# Nanobody substitutions against a Pseudomonadota restriction endonuclease

Target, a restriction endonuclease from Pseudomonadota: MKESGTLTKSVTEWLNKTGFPLEMEAAAAFREAGFDVRQSATFADPQADKGREIDVLAQDPDWIGILDISFVVECKSAQKPWVVFMSDDVLKTSNRLDAFGVKSGVARAVLAKRISMGIQRELPLLAAYIQRPNRGGYGFRQAMGGNHDEAFGAAIAALKACHGVSQDRGEGKLPRLAFAFPIIVVDSPIFECERNLEGELVLTEVQKSEFLFSAHIPSQVGCCIRVVRREYLSEVARESKELADALRNNLARDESKILAEAL

Starting nanobody, numbered sequentially: QVQLVETGGGLVQAGGSLRLSCATSGFDFSKSVAGWYRQAPGKERELVASITYYGITDYADSVKGRFTISRDNAKNTISLEMNSLKPDDTAVYYCNILDLLRRRKRNWGQGTQVTVSS

Modelled complex:
């Protein structure tokens, strides 16, 4: 007559059909790496009539400074695999500072100035992140998807959320050195696709990839988006913390100078 | 109520040293950016040194290498060690704070007079 164990089993089976287990795992990985994490956060986007939900928002702890570093994690729980379309020249003509991540106008101006003065000298910890190879993904698709493009939906959602959390403040307020980096986490296989010299399609299964994505929001916003398997979650969270630490190190004096000017 | 109280000024001969102190109360000092300003007669008030909550310092060119700013969050104090003083350093010295929790600059104190004789 007692059904508590049966009810627990039924609710667990229901949960495993949803995206929540993947979101919970992603949140745990980023908390373990040292981020403050909010799950299912909602942000207003001035360009949309509705609030936008973020599956996992990981923020580097520093709620009193102006250097705001966020990782927006979109989780896609699906049976079907994913394909990243690769080319050797994706970043050849792209703005590498924009490809690096979504950022506030003040953050962009600070980085652009330091880069113009010599990136290896001025930004030694960030140089490899910004001067990445030309090779990358130019497209992201779910294989054998129906009429609904889950890959585009994930990419646009992640990019819009990054834009929303990294906006400048209004006139008369302390400026923000804000950065937001989009990540898509999947629990089905990821393939990289390219043509070899003989013109044949080559698919390589990977645990992680990266693709350049742009959208009009309402101005042009674009950056590289990481896509990773769930099994890579602990590593991407640690890599994210390393990037946050590099940002804080390389921009500490810029932050201090802006704060001193507001003093 | 927020208070900033500057002490340690005085008369000193050129080449001498002074140490200024600023006692703060009434807010969370550990969540602040602090600075020392000076104002000479007939001049505008100028920032001479600043220190962030991380402990990163910045100095006006005219005092680099001679002045050292420091903070003690346990005692809620800011200090300015002034060495190799010059007559041009003669001014009223003020501390001030950018309160990062409140996102605002605090009111000035009365300051402390530093006079450097030839």
């Amino acid at each position: 007559m007692k059904e508590s164990g049966t009810l627990t089993k039924s609710v667990t089976e229901w949960l495993n059909k949803t995206g929540f287990p993947l979101e919970m795992e992603a949140a745990a990985a980023f908390r373990e790496a040292g981020f403050d994490v909010r799950q299912s956060a909602t942000f207003a986007d001035p360009q949309a009539d509705k609030g936008r939900e973020i599956d996992v928002l990981a923020q580097d702890p520093d709620w009193i400074g102006i250097l705001d570093i966020s990782f927006v994690v979109e989780c896609k729980s699906a049976q079907k695999p994913w394909v990243v379309f690769m080319s050797d020249d994706v970043l050849k003509t792209s703005n590498r500072l924009d490809a690096f991540g979504v950022k506030s106008g003040v953050a962009r101006a600070v980085l652009a100035k330091r880069i113009s003065m010599g990136i290896q000298r001025e930004l030694p910890l960030l140089a490899a992140y910004i001067q990445r190879p030309n090779r990358g993904g130019y497209g992201f698709r779910q294989a054998m998807g129906g009429n609904h493009d889950e890959a585009f939906g994930a990419a646009i959602a992640a990019l819009k959320a990054c834009h929303g959390v990294s906006q400048d403040r209004g006139e008369g307020k302390l400026p923000r050195l804000a950065f937001a980096f989009p990540i898509i986490v999947v629990d089905s296989p990821i393939f990289e696709c390219e043509r070899n010299l003989e013109g044949e399609l080559v698919l390589t299964e990977v645990q992680k990839s990266e693709f350049l994505f742009s959208a009009h929001i309402p101005s042009q916003v674009g950056c590289c988006i990481r896509v990773v398997r769930r099994e890579y979650l602990s590593e991407v969270a640690r890599e994210s913390k390393e990037l946050a630490d590099a940002l804080r190190n390389n921009l500490a004096r810029d932050e201090s100078k802006i704060l001193a000017e507001a003093l | 109520q927020v208070q900033l109280v500057e002490t340690g000024g005085g008369l000193v001969q050129a080449g001498g040293s002074l140490r200024l102190s600023c006692a703060t109360s009434g807010f969370d000092f550990s969540k602040s950016v602090a600075g020392w300003y000076r104002q000479a007669p007939g001049k505008e008030r100028e920032l001479v040194a600043s220190i962030t909550y991380y402990g990163i310092t910045d100095y006006a060119d005219s005092v680099k290498g001679r002045f050292t700013i420091s903070r003690d969050n346990a005692k809620n104090t800011i200090s300015l060690e002034m060495n190799s003083l010059k007559p041009d350093d003669t001014a009223v010295y003020y501390c001030n704070i950018l309160d990062l929790l409140r996102r605002r600059k605090r009111n000035w104190g009365q300051g402390t007079q530093v006079t450097v004789s030839s």

All structures and binding outcomes described here were computed, not measured.

## Ile97Trp + Arg103Trp

Ile97Trp + Arg103Trp greatly reduced predicted target engagement relative to the starting design, which remained the incumbent. Binder Ile97 had grazed target Leu263, while Arg103 had hydrogen-bonded to the target's Ile64 and Gly65 backbone and packed against Leu174. The variant had no reliable pose, and neither tryptophan could be blamed individually.

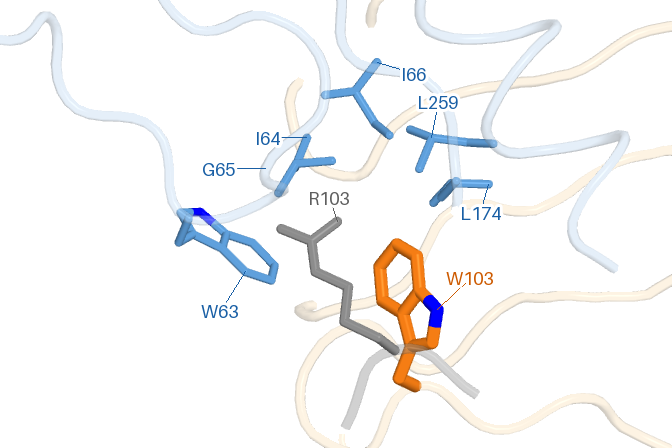
Arg103Trp near target Ile64, Gly65 and Leu174, with the old side chain gray, the new one orange and target residues blue. Dashes in these pictures mark polar contacts in a single prediction; only those that persist from model to model count as bonds in the text.

## Asp28Ile

With Asp28Ile in the sequence, predicted affinity was lower, and the substitution was dropped. Asp28, in CDR1, had made no steady target contact, and the variant could not be placed confidently. The contacts did not explain the loss.

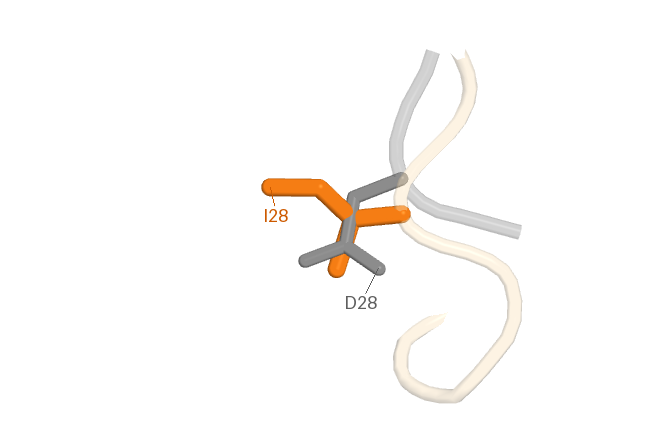
Asp28Ile overlaid on the earlier pose, with no target residue close enough to draw.

## Lys31Tyr + Tyr53Gln

Lys31Tyr + Tyr53Gln likely made a looser binder than the incumbent and was discarded. Both original residues had packed against target Ile64, and Tyr53 had also hydrogen-bonded to target Asp62. No dependable pose emerged, but disturbed packing around Ile64 was a plausible cause.

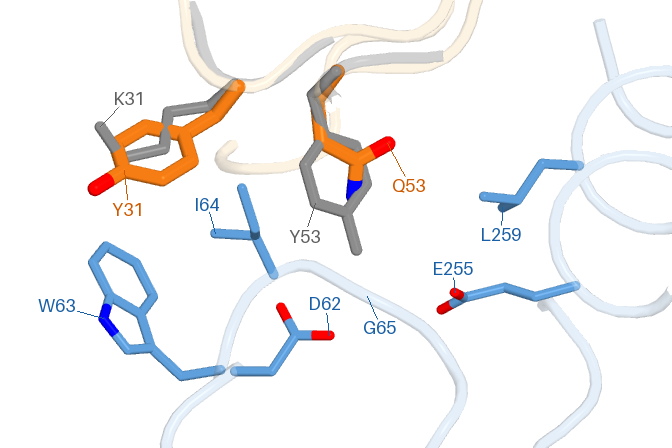
Lys31Tyr + Tyr53Gln overlaid on the earlier pose, near target Asp62 and Ile64.

## Gly35Asp + Ile56Glu

Predicted binding fell sharply with Gly35Asp + Ile56Glu, so the incumbent stood. Gly35 had lain at the edge of target Leu263, and Ile56 had rested on target helix residues Ala252, Arg253 and Ser256. The variant's placement was uncertain. Carboxylates are costly to bury, which may have mattered at either site.

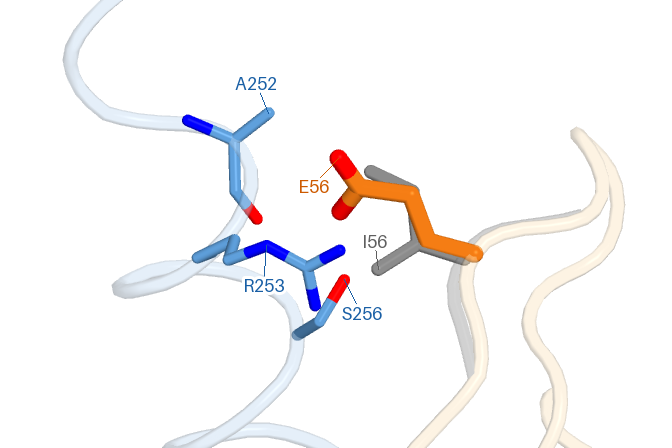
Ile56Glu overlaid on the earlier pose, beside target Ala252, Arg253 and Ser256.

## Gly35Leu + Arg103His

The modelled effect of Gly35Leu + Arg103His was a large drop in engagement, and neither was kept. Leucine added bulk near target Leu263, while histidine lacked the reach of the arginine that had bonded to the target loop at Ile64 and Gly65. Without a credible pose, the cause remained unresolved.

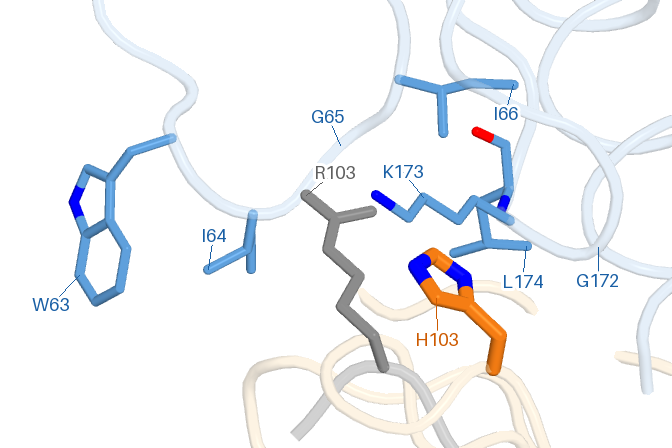
Arg103His overlaid on the earlier pose, near target Ile64, Gly65 and Leu174.

## Asp58Gln + Leu100Phe

Once Asp58Gln + Leu100Phe was introduced, expected affinity was much lower, and the pair was rejected. Asp58 had lacked a steady contact, whereas Leu100 had packed against target Ile64. A rigid ring may have fitted poorly there, although no reliable pose supported that inference.

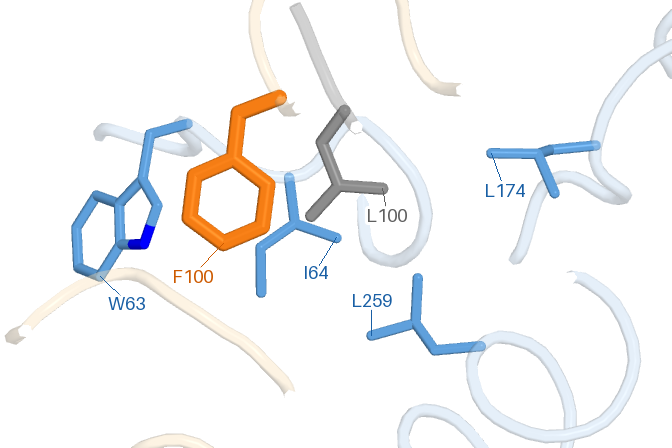
Leu100Phe near target Trp63, Ile64, Leu174 and Leu259.

## Arg103Asp

Arg103Asp was predicted to bind about as tightly as the incumbent and was not adopted. Asp103 made no steady contact, but neighboring Arg104 took over the backbone bonds to target Ile64 and Gly65 and the packing on Leu174. Binder Leu98 and Lys105 lost contacts with target Ala262 and Leu263, respectively. The adjacent arginine apparently made Arg103 replaceable.

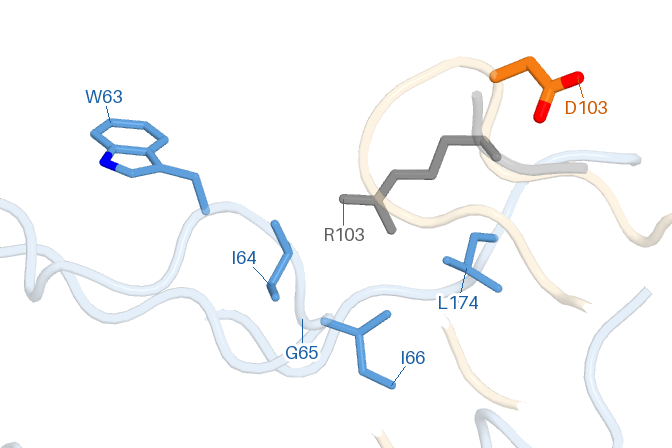
Arg103Asp near target Ile64, Gly65 and Leu174.

## Tyr54Arg

Predicted binding rose sharply with Tyr54Arg, and this design became the incumbent. Tyr54, in CDR2, had only brushed target Glu255. Arg54 formed a salt bridge with target Asp62 and packed against Arg248 despite their like charges. Elsewhere, binder Val33 gained packing on target Leu263, Leu98 reached target Leu174, and Arg103 bonded to the target's Trp63 backbone. A long, positive side chain probably suited the acidic residues nearby.

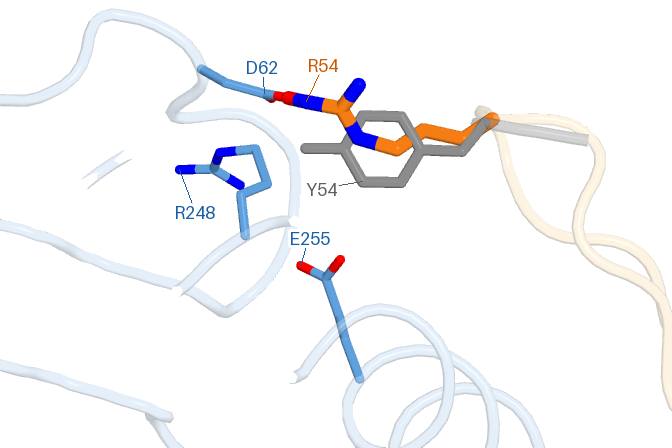
Tyr54Arg among target Asp62, Arg248 and Glu255.

## Thr52Asp + Asp58Asn

Thr52Asp + Asp58Asn improved predicted engagement, and both joined Arg54 in the new incumbent. Thr52 had packed against target Ser256, and Asp58 had by then formed a salt bridge with target Lys257. Asp52 and Asn58 instead both hydrogen-bonded to Ser256, whose hydroxyl suits short polar partners. Binder Tyr53 lost a bond to the target's Gly65 backbone, and Arg54 left target Asp62 and Arg248 to engage Glu255 and the Ala252 backbone. The gain could not be assigned to either substitution alone.

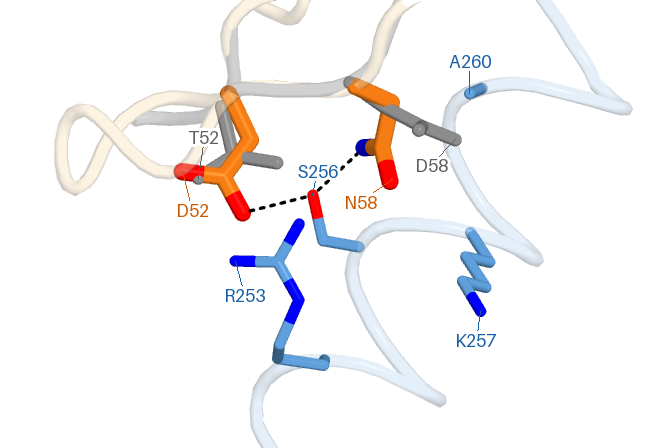
Thr52Asp + Asp58Asn near target Arg253, Ser256 and Lys257.

## Arg104Gly + Arg106Lys

With Arg104Gly + Arg106Lys in place, predicted affinity was essentially unchanged, and the incumbent was retained. Neither arginine had made steady contact. Gly104 grazed target Leu174, while Lys106 bonded to the target's Ala262 and Leu263 backbone and packed against Leu263. Binder Arg103 lost its hold on target Ile64, Gly65 and Leu174, possibly cancelling those gains.

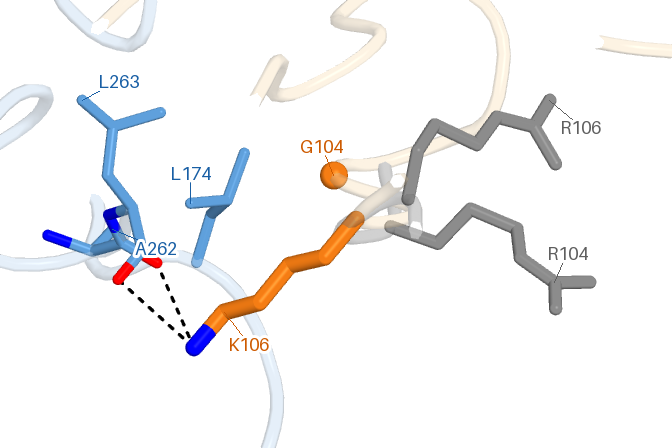
Arg104Gly + Arg106Lys near target Leu174, Ala262 and Leu263.

## Asp52Thr + Leu98Trp

Asp52Thr + Leu98Trp likely made a much looser binder and was discarded. Restoring threonine exchanged the hydrogen bond to target Ser256 for packing. Trp98 kept leucine's contacts with target Leu174 and Ala262, added Leu259 and Leu263, and bonded to the Leu259 backbone. However, binder Val33 lost its packing on Leu263, Tyr37 its bond to that residue, and Arg54 its salt bridge with target Glu255, while again nearing target Arg248. The indole may have displaced its neighbors, though the reversion could also have contributed.

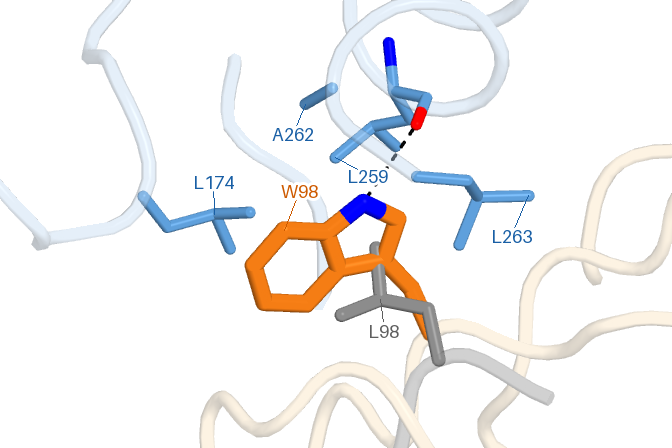
Leu98Trp among target Leu174, Leu259, Ala262 and Leu263.

## Ser50Glu + Arg54Ala

Modelled binding dropped steeply with Ser50Glu + Arg54Ala, leaving the incumbent in place. Ser50 had skimmed target Ala260 and Leu263, a nonpolar setting for a new charge. Alanine could not reproduce Arg54's bonds to target Glu255 and Ala252. Either change might account for the result, and no trustworthy pose was obtained.

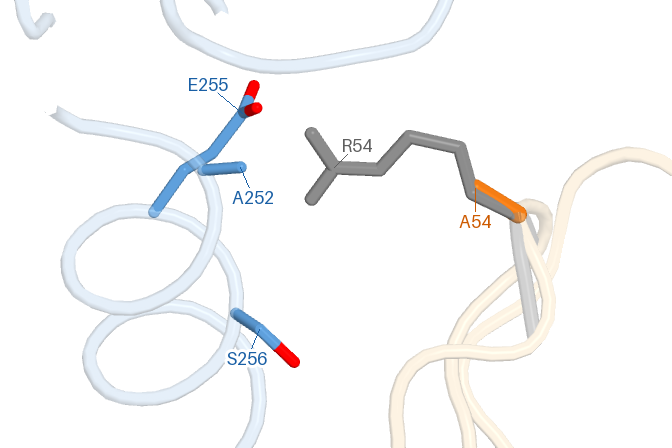
Arg54Ala overlaid on the earlier pose, near target Ala252, Glu255 and Ser256.

## Gly35Arg + Lys105Arg

Predicted engagement with Gly35Arg + Lys105Arg was comparable to the incumbent's, and neither was carried forward. Where glycine had grazed target Leu263, Arg35 bonded to the target's Leu259, Ala260 and Ala262 backbone and, along with binder Ser50, packed against Ala260. Arg105 preserved lysine's packing on Leu263, but binder Val33 and Tyr37 lost that residue. Position 35 could thus accept a large side chain, although the new contacts seemed merely to replace old ones.

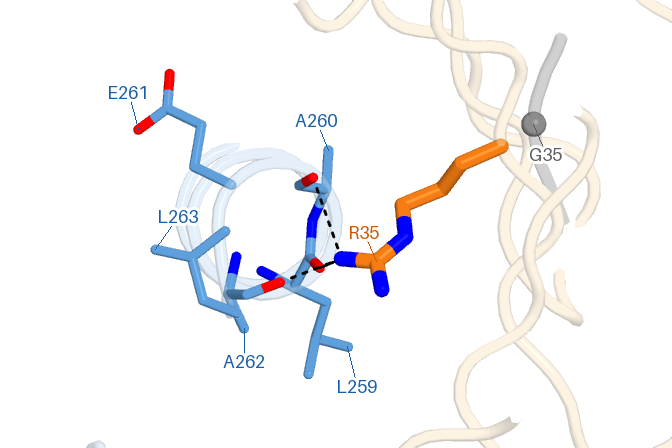
Gly35Arg beside target Leu259, Ala260, Ala262 and Leu263.

## Asn58Lys

With Asn58Lys present, computed affinity was lower, so asparagine was kept. Lys58 packed against target Lys257 and Ala260 instead of hydrogen-bonding to Ser256, and binder Thr57 lost its backbone bond to target Arg253. The lost bonds, and perhaps a positive charge beside Lys257, probably outweighed the packing.

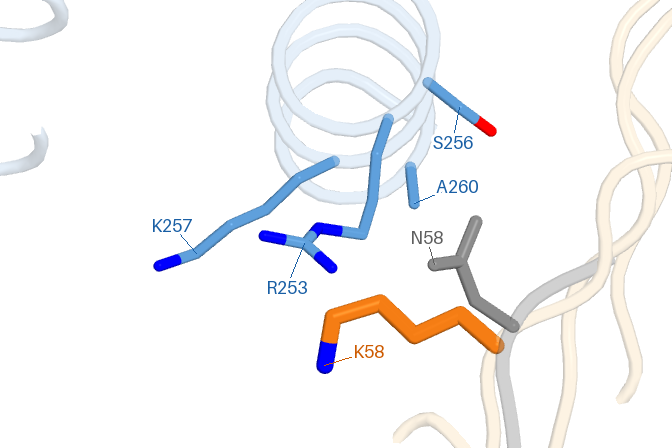
Asn58Lys near target Arg253, Ser256, Lys257 and Ala260.

## Ile97Ala

Ile97Ala likely left the binder neither tighter nor looser and was not adopted. Both side chains made only marginal contact with target Leu263. Binder Leu98 lost its packing on target Ala262, while Arg103 no longer lay near the like-charged target Arg169. Isoleucine's bulk appeared to contribute little.

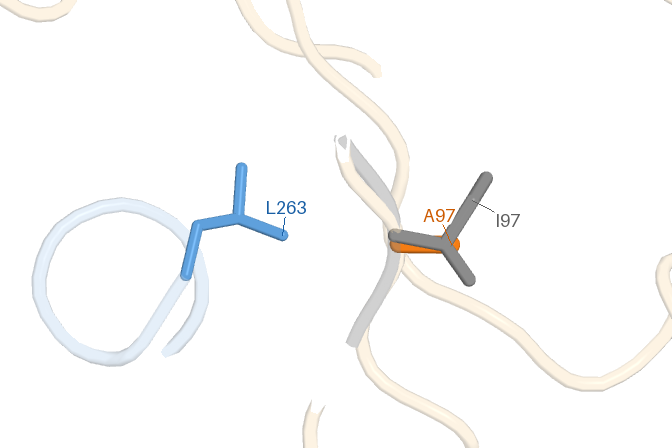
Ile97Ala beside target Leu263.

## Leu98Phe

Predicted binding held steady with Leu98Phe, and the incumbent stayed. Phe98 packed against target Leu174 and Ala262, as leucine had. Binder Tyr53 gained packing on target Leu259, and Arg103 lost its proximity to target Arg169. The site evidently tolerated an aromatic ring without rewarding it.

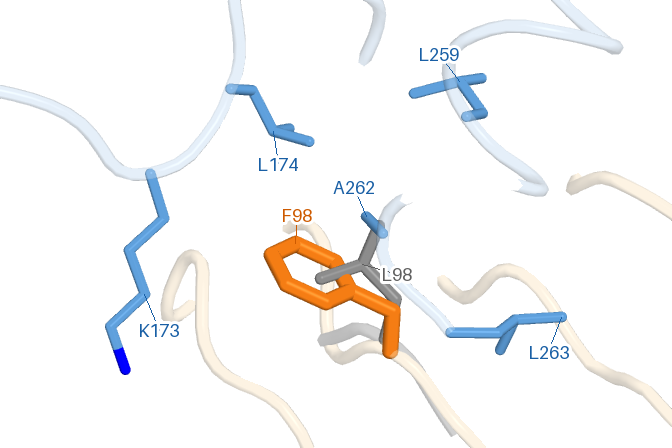
Leu98Phe among target Leu174, Leu259, Ala262 and Leu263.

## Best design and target preferences

The best design carried Thr52Asp + Tyr54Arg + Asp58Asn and was predicted to bind far better than the start, with moderate confidence in its interface.

Final sequence: QVQLVETGGGLVQAGGSLRLSCATSGFDFSKSVAGWYRQAPGKERELVASIDYRGITNYADSVKGRFTISRDNAKNTISLEMNSLKPDDTAVYYCNILDLLRRRKRNWGQGTQVTVSS

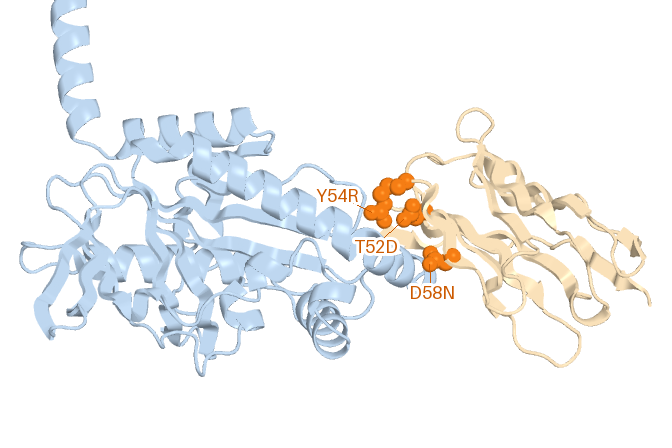
The final complex, with the target pale blue, the binder pale orange and the substituted side chains as orange spheres.

The predictions favored a polar CDR2 against the target helix. Arginine at binder position 54, reaching target Asp62 or Glu255, was the clearest single gain. Short hydrogen-bonding side chains at 52 and 58 suited target Ser256, alongside Ile56 packing and the Thr57 backbone bond to target Arg253.

The remaining interface relied largely on packing: binder Lys31, Tyr53 and Leu100 on target Ile64, Val33 and Tyr37 on target Leu263, and leucine or phenylalanine at 98 on target Leu174 and Ala262. A CDR3 arginine, at 103 or 104, could supply hydrogen bonds to the target's Ile64 and Gly65 backbone.

The predictions disfavored lysine at binder position 58 and isoleucine at 28. Less certainly, because they were tested only in pairs, they argued against tryptophan at 97, 98 or 103, acidic residues at 35, 50 or 56, and changes to the packing around target Ile64. New contacts brought no predicted benefit when established ones around target Leu263 were lost.